User: The target is a peptidase S24/S26A/S26B/S26C domain-containing protein from a Marinimicrobia bacterium.

Target sequence: MEQEGVLQRMRGKNGKRALSLLEQHINNRLPLLGLIAAGHPLEVFEDSEYMDVPPQYIKLENYVLKVNGNSMIDDQIRDGDYVIVKRTETANKGDTVVALVNNEATLKRYYLGDKGVELHPQNQDFDIIHVNPADDFQINGIVLAVLREYS

Starting minibinder: SMTALERIEKAMAEVKALGPKYSGLYIDLFALRFYLQTYGPSEEVESRLRELERATEEAKAAQ

Structure prediction before any mutation:
Amino acid sequence: MEQEGVLQRMRGKNGKRALSLLEQHINNRLPLLGLIAAGHPLEVFEDSEYMDVPPQYIKLENYVLKVNGNSMIDDQIRDGDYVIVKRTETANKGDTVVALVNNEATLKRYYLGDKGVELHPQNQDFDIIHVNPADDFQINGIVLAVLREYS
Amino acid sequence: SMTALERIEKAMAEVKALGPKYSGLYIDLFALRFYLQTYGPSEEVESRLRELERATEEAKAAQ
């Protein structure tokens, strides 16, 4: 199987494989969209920032957020961590979601209880959010991975 | 005719004007613009852009 066009012309003996490996290295980037902090609107950065991620996460629907706060610390998501998020409007029980409740972003574990949607912090110092029928609620995505950089 | 980048930016402006209720759609367009600028055009990008354009038109019609 061969790629078309200019890339094929640029390859050497193993050029197709070599160019593909170089392209993966150069282009293992997801958009770093902004900050997520409980009780605040999602802060989207003005400039396109990015984060290098493992290649399996390079998808059209994936993006990265920086976490501000400790509502999920028992799930090993801490203030200053990065989360790789898959954009989706649906979630399964127990998923960690990026959700918008009345235009405020939150990072919580998703459950569907007897009285509707519940968004659970994983930190006893924070309260469960009970989503009321009158609330403007949407799931923005689910967390696929947590990344933490040490200088 | 409009390029993919011009179409994305048009949709972003339209969605931004609709307000924060549609921040999810704005995020999708912002991420797609990043993907297009980083990895170049593709059928995958075009297919996603058409989905987001339809969602933008639906959001506008709901006003």

Advisor: Every structure and binding effect here is a computational prediction, not something measured in a laboratory.

User: Binder Ala31, in helix 2, only grazes target Pro31. What happens to binding with A31L?

Advisor: Predicted binding improves, making this mutant the best design so far. Leu31 packs against target Pro31, Glu61, Tyr63 and Arg87, probably filling space that alanine leaves empty. Binder Gln37 also gains a hydrogen bond to target Ser48.

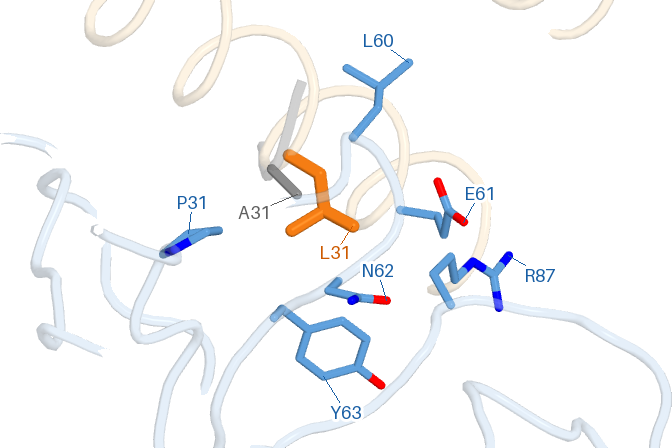
A31L beside target Pro31, Glu61, Tyr63 and Arg87, with the old side chain gray, the new one orange and target residues blue. Dashes in these pictures mark polar contacts in a single prediction; the text goes by what most predictions agree on, which may be fewer bonds.

User: Imagine adding G24Q, L31V and Y39S. Gly24 makes a backbone hydrogen bond to target Arg87, Leu31 sits as described, and Tyr39 hydrogen-bonds to the backbone of target Asn27 and Arg29. How would affinity compare?

Advisor: Predicted affinity is much lower. Gln24 hydrogen-bonds to target Asn140, but Val31 misses target Glu61 and Arg87, and Ser39 has no stable partner. The shorter side chains may leave gaps, though no substitution is isolated.

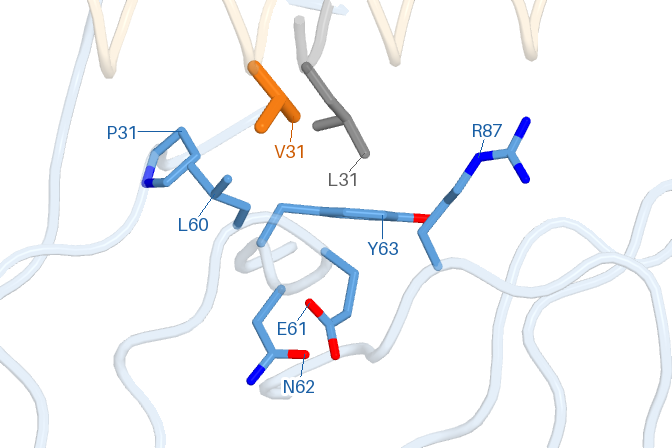
L31V near target Pro31, Glu61, Tyr63 and Arg87.

User: Back on the A31L design, Gln37 bonds to target Ser48, Thr38 rests on target Asn27, and Tyr39 has those bonds to the target backbone. What are Q37I, T38S and Y39Q likely to do?

Advisor: They are predicted to enhance binding, and all three carry forward into the best design so far. Ser38 packs on target Ile26, while Ile37 and Gln39 only brush the target. The binder shifts, bringing its Lys16, Pro20 and Gly24 to target Val44, Pro41 and Gln138, respectively. That repositioning may outweigh the lost hydrogen bonds.

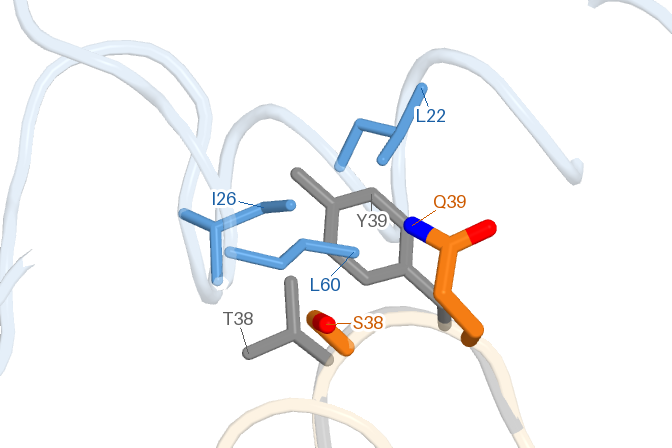
Y39Q and T38S near target Leu22, Ile26 and Leu60, with the old binder laid onto the new pose.

User: Ser23 hydrogen-bonds to target Gln138 and Asn140, Gly24's backbone bonds to target Arg87 and Gln138, and Tyr35 packs on target Leu60. Do S23K, G24S and Y35M strengthen or weaken the complex?

Advisor: They weaken the modelled complex greatly. Met35 keeps its partner and Ser24 still bonds to both of its own, but Lys23 turns to target Leu42 and Leu100. The binder moves, losing its Lys16 and Pro20 contacts with target Val44 and Pro41. Extra bulk at the start of helix 2 may be responsible.

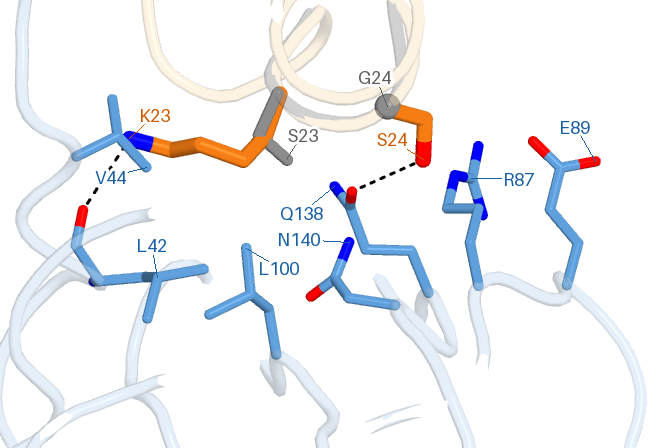
G24S and S23K near target Leu42, Arg87, Gln138 and Asn140, with the old binder laid onto the new pose.

User: Loop residue Lys21 makes a backbone hydrogen bond to target Gln138, Tyr26 covers target Leu33 and Val44, and Leu31 contacts target Glu61, Tyr63 and Arg87. Is binding diminished with K21L, Y26A and L31E?

Advisor: Yes, predicted binding drops sharply, and no reliable bound arrangement emerges. Removing a ring and charging a packed position could both hurt, but there are no trustworthy contacts to check.

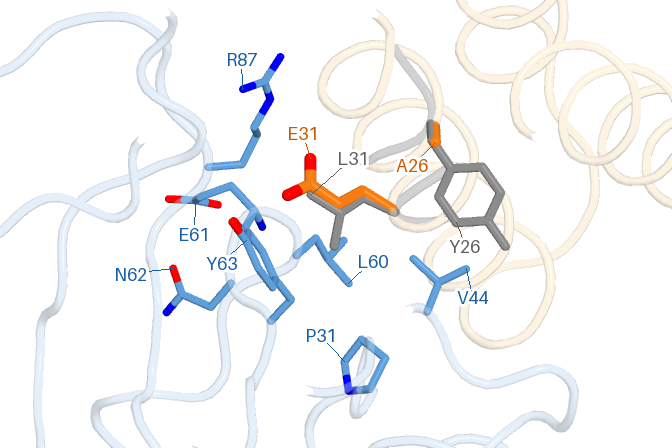
L31E and Y26A near target Val44, Glu61 and Tyr63, with the mutant laid onto the earlier design's pose.

User: Asp28 forms a salt bridge with target Arg87 but lies near the like-charged target Glu89. What happens with D28Y?

Advisor: Predicted binding deteriorates badly. Tyr28 packs against and hydrogen-bonds to target Arg87, but is neutral. The salt bridge seems to matter more than any repulsion from Glu89.

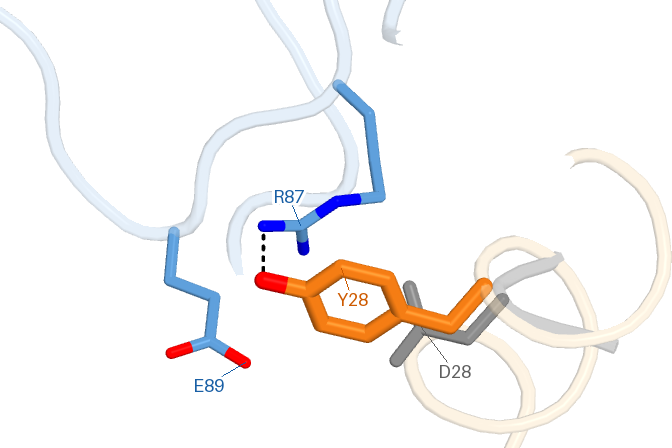
D28Y beside target Arg87 and Glu89.

User: Imagine only L31Y, replacing the leucine against target Glu61, Tyr63 and Arg87. How would affinity compare?

Advisor: Expected affinity is far lower, and the binder's placement becomes uncertain. A rigid ring with a polar tip may not fit the space that leucine occupies.

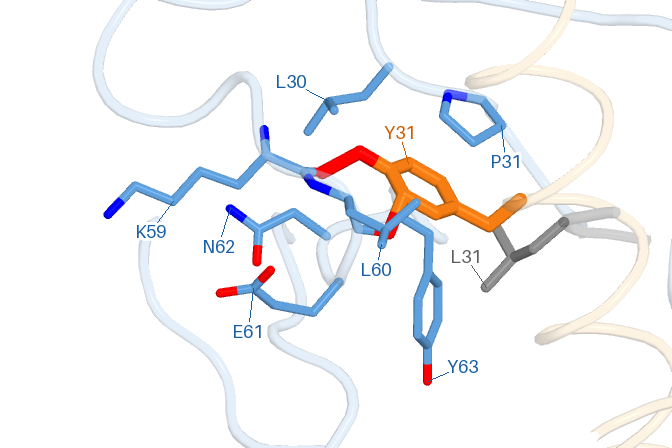
L31Y near target Pro31, Glu61 and Tyr63.

User: Ser23 bonds to target Gln138 and Asn140, Leu31 has those same partners, and Phe34 lies on target Pro31, Tyr50 and Leu60. What are S23D, L31I and F34V likely to do?

Advisor: They should diminish binding severely, by prediction. The binder shifts, Asp23 has no lasting contact, and Val34 keeps only target Pro31. Ile31, like valine earlier, misses target Glu61 and Arg87, hinting that branching near the backbone suits this position poorly, although other substitutions accompany both.

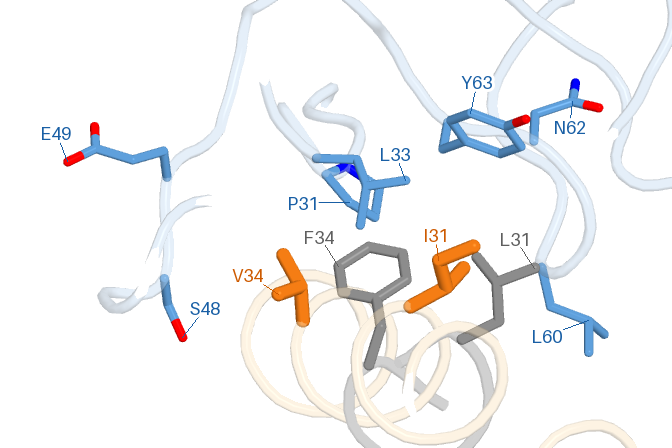
L31I and F34V near target Pro31, Leu60 and Tyr63.

User: Ile27 packs on target Leu33, Tyr63, Arg87 and Asn140, Phe34 on target Pro31, Tyr50 and Leu60, and Leu36 on nothing consistently. Do I27F, F34Q and L36V strengthen or weaken the complex?

Advisor: Neither, in the predictions, so the best design so far stands. Phe27 also reaches target Pro41 and Phe45, Gln34 hydrogen-bonds to target Tyr50, and Val36 stays uninvolved. The binder shifts and loses Lys16 and Pro20 contacts, so gains and losses may cancel.

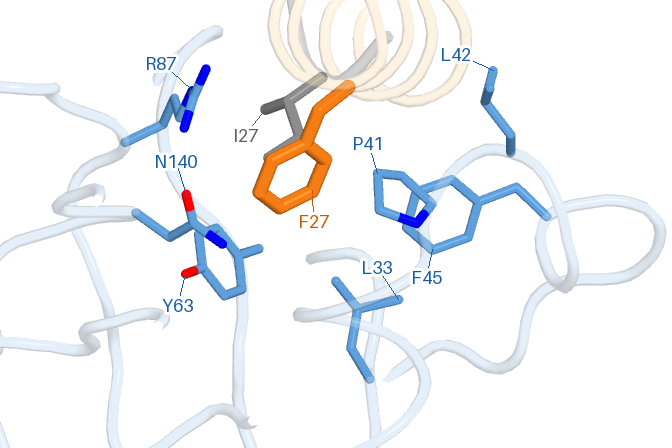
I27F among target Leu33, Pro41, Phe45 and Tyr63.

User: Is binding diminished by L31E alone, at the leucine contacting target Glu61, Tyr63 and Arg87?

Advisor: Yes, predicted binding is greatly diminished, again without a dependable pose. This substitution could by itself explain the earlier result with K21L and Y26A. Burying a carboxylate near target Glu61 is probably costly, even with Arg87 close by.

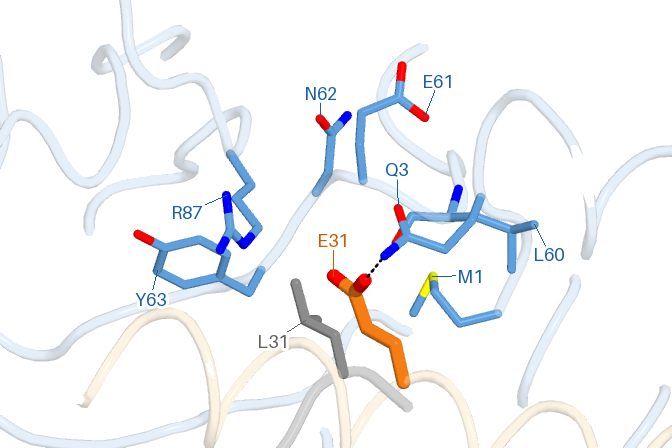
L31E near target Glu61, Tyr63 and Arg87.

User: What happens when Asp28, the salt-bridge partner of target Arg87, is changed by D28W?

Advisor: Computed binding deteriorates steeply. Trp28 packs on target Glu61 and Arg87 and hydrogen-bonds to target Glu89. As with tyrosine, added surface apparently cannot replace the charge pairing.

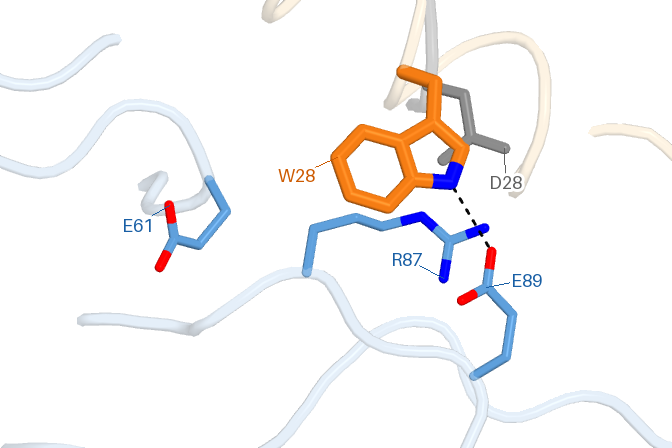
D28W beside target Glu61, Arg87 and Glu89.

User: Imagine Y26D, D28Q and R33K. Tyr26 covers target Leu33 and Val44, Asp28 pairs with target Arg87, and Arg33 skims target Ser48. How would affinity compare?

Advisor: Predicted affinity is much lower. Lys33 bonds to the backbone of target Glu46, but Asp26 loses target Leu33, and Gln28 merely rests on target Arg87. The missing salt bridge and a charge on a hydrophobic patch are both plausible causes.

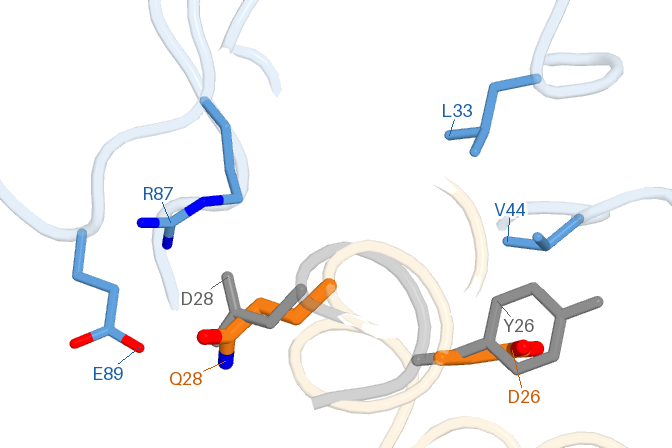
Y26D and D28Q near target Leu33, Val44, Arg87 and Glu89.

User: Ile27 sits against target Leu33, Tyr63, Arg87 and Asn140, Phe34 against target Pro31, Tyr50 and Leu60, and Ile37 grazes target Tyr50. What are I27F, F34S and I37L likely to do?

Advisor: Little, according to the predictions, and they are not kept. The binder shifts, Phe27 again reaches target Pro41 and Phe45, Ser34 hydrogen-bonds to target Tyr50, and Leu37 brushes target His25. A polar residue at binder position 34 seems acceptable, at least alongside Phe27.

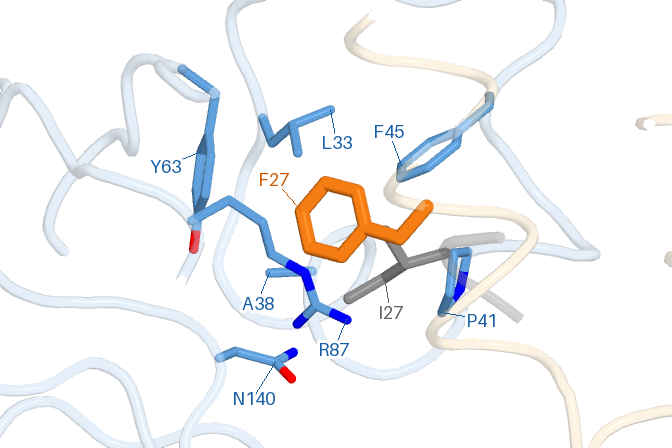
I27F among target Leu33, Pro41, Phe45, Tyr63 and Arg87.

User: Leu5 in helix 1 and Ala55 in helix 3 have no regular target contact, while Phe34 lies on target Pro31, Tyr50 and Leu60. Do L5M, F34H and A55K strengthen or weaken the complex?

Advisor: They strengthen the modelled complex, giving a new best design so far. His34 packs on target Pro31 and Tyr50 and hydrogen-bonds to the latter, and binder Ile37 gains target Ile26. A ring that can also hydrogen-bond may suit this spot. Met5 and Lys55 stay off the interface but could contribute indirectly.

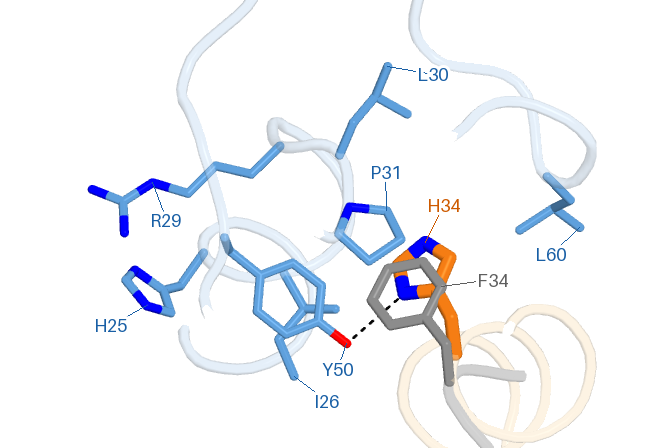
F34H near target Pro31, Tyr50 and Leu60.

User: Gly24's backbone bonds to target Arg87 and Gln138, His34 engages target Pro31 and Tyr50, and Ser38 lightly touches target Ile26, Asn27 and Leu60. Is binding diminished with G24S, H34A and S38N?

Advisor: Yes, heavily, in the predictions. Asn38 gains hydrogen bonds with target Ile26, Asn27 and Arg29, but Ser24 loses target Gln138 and Ala34 cannot hydrogen-bond to target Tyr50. The binder shifts, and its Lys16 and Pro20 lose contacts. Every mutant replacing Gly24 fares much worse, suggesting little room there, though none changes it alone.

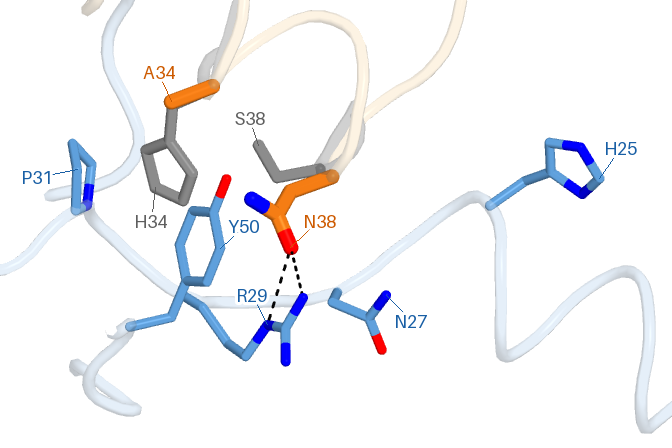
S38N and H34A near target Asn27, Arg29, Pro31 and Tyr50, with the old binder laid onto the new pose.

User: What happens with S38T alone, at that serine skimming target Ile26, Asn27 and Leu60?

Advisor: Predicted binding stays level, so serine remains. Thr38 packs on target Ile26, and this edge position appears to accept either small hydroxyl side chain.

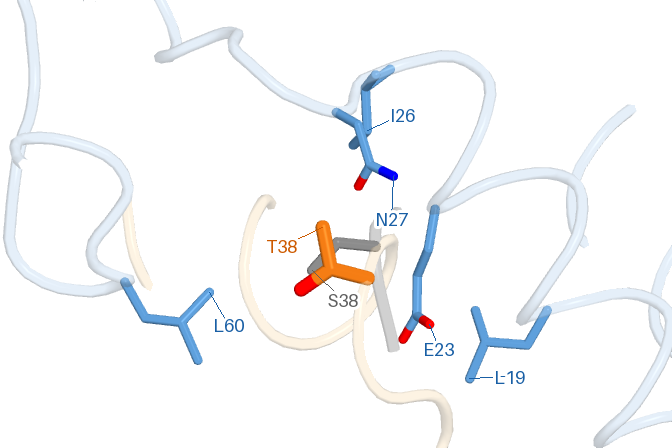
S38T near target Ile26, Asn27 and Leu60.

User: Imagine Y26E, R33Y and S38P. Tyr26 covers target Leu33 and Val44, Arg33 grazes target Ser48, and Ser38 makes those light contacts. How would affinity compare?

Advisor: Expected affinity is lower. Glu26 loses target Leu33, as aspartate does, while Tyr33 and Pro38 hardly engage the target. Lost hydrophobic cover may be the reason, and proline could also disturb the end of helix 2.

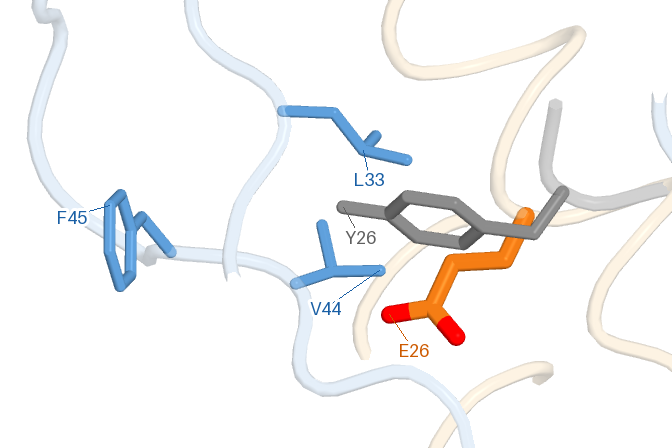
Y26E near target Leu33, Val44 and Phe45.

User: Ser23 bonds to target Asn140, Ile27 packs on target Leu33, Tyr63, Arg87 and Asn140, and Phe30 on target Pro31 and Leu33. What are S23T, I27V and F30L likely to do?

Advisor: They are predicted to diminish binding. Thr23 trades its hydrogen bond for contact with target Leu42, Val27 touches only target Val44 and Tyr63, and Leu30 loses target Pro31. Smaller side chains at 27 and 30 probably loosen the central packing.

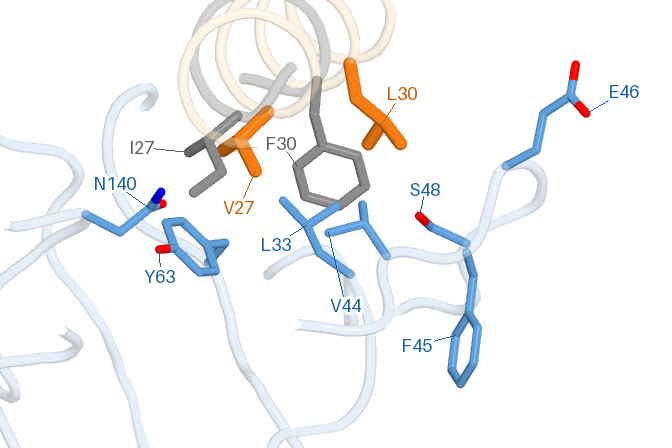
I27V and F30L near target Leu33, Val44 and Tyr63.

User: Phe30 rests on target Pro31 and Leu33. Does F30Y strengthen or weaken the complex?

Advisor: It weakens the modelled complex. Tyr30 keeps both contacts and hydrogen-bonds to the backbone of target Asp47, but binder Tyr26 and Ile37 lose target Leu33 and Ile26, respectively. Accommodating the hydroxyl may cost more in packing than the bond returns.

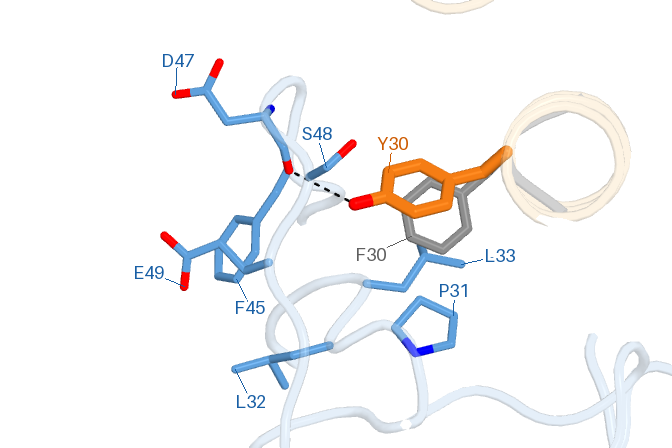
F30Y near target Pro31, Leu33 and Asp47.

User: Which design is best overall, and what does this target want?

Advisor: The best carries L5M, A31L, F34H, Q37I, T38S, Y39Q and A55K. It is predicted to bind far better than the start, with a confidently modelled interface.

Final sequence: SMTAMERIEKAMAEVKALGPKYSGLYIDLFLLRHYLISQGPSEEVESRLRELERKTEEAKAAQ

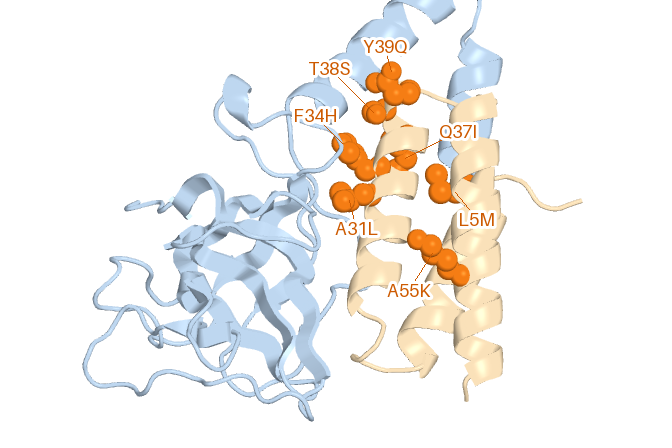
The whole final complex, with the target pale blue, the binder pale orange and side chains that differ from the start as orange spheres.

The predictions favor an interface carried by helix 2. The clearest preferences are Leu31 against target Glu61, Tyr63 and Arg87, Asp28 paired with target Arg87, and Phe30 on target Pro31 and Leu33. They disfavor alanine, glutamate or tyrosine at 31, neutral aromatics at 28, and tyrosine at 30.

Evidence from combined substitutions is less certain. It favors Ser23 and Gly24 for close hydrogen bonding with target Asn140, Gln138 and Arg87, Tyr26 over target Leu33 and Val44, isoleucine or phenylalanine at 27, and a hydrogen-bonding residue such as histidine at 34, facing target Tyr50. It argues against enlarging 23 or 24, putting acids at 26, and using valine or isoleucine at 31. Extra hydrogen bonds seldom improve predicted binding when they cost central packing or the salt bridge.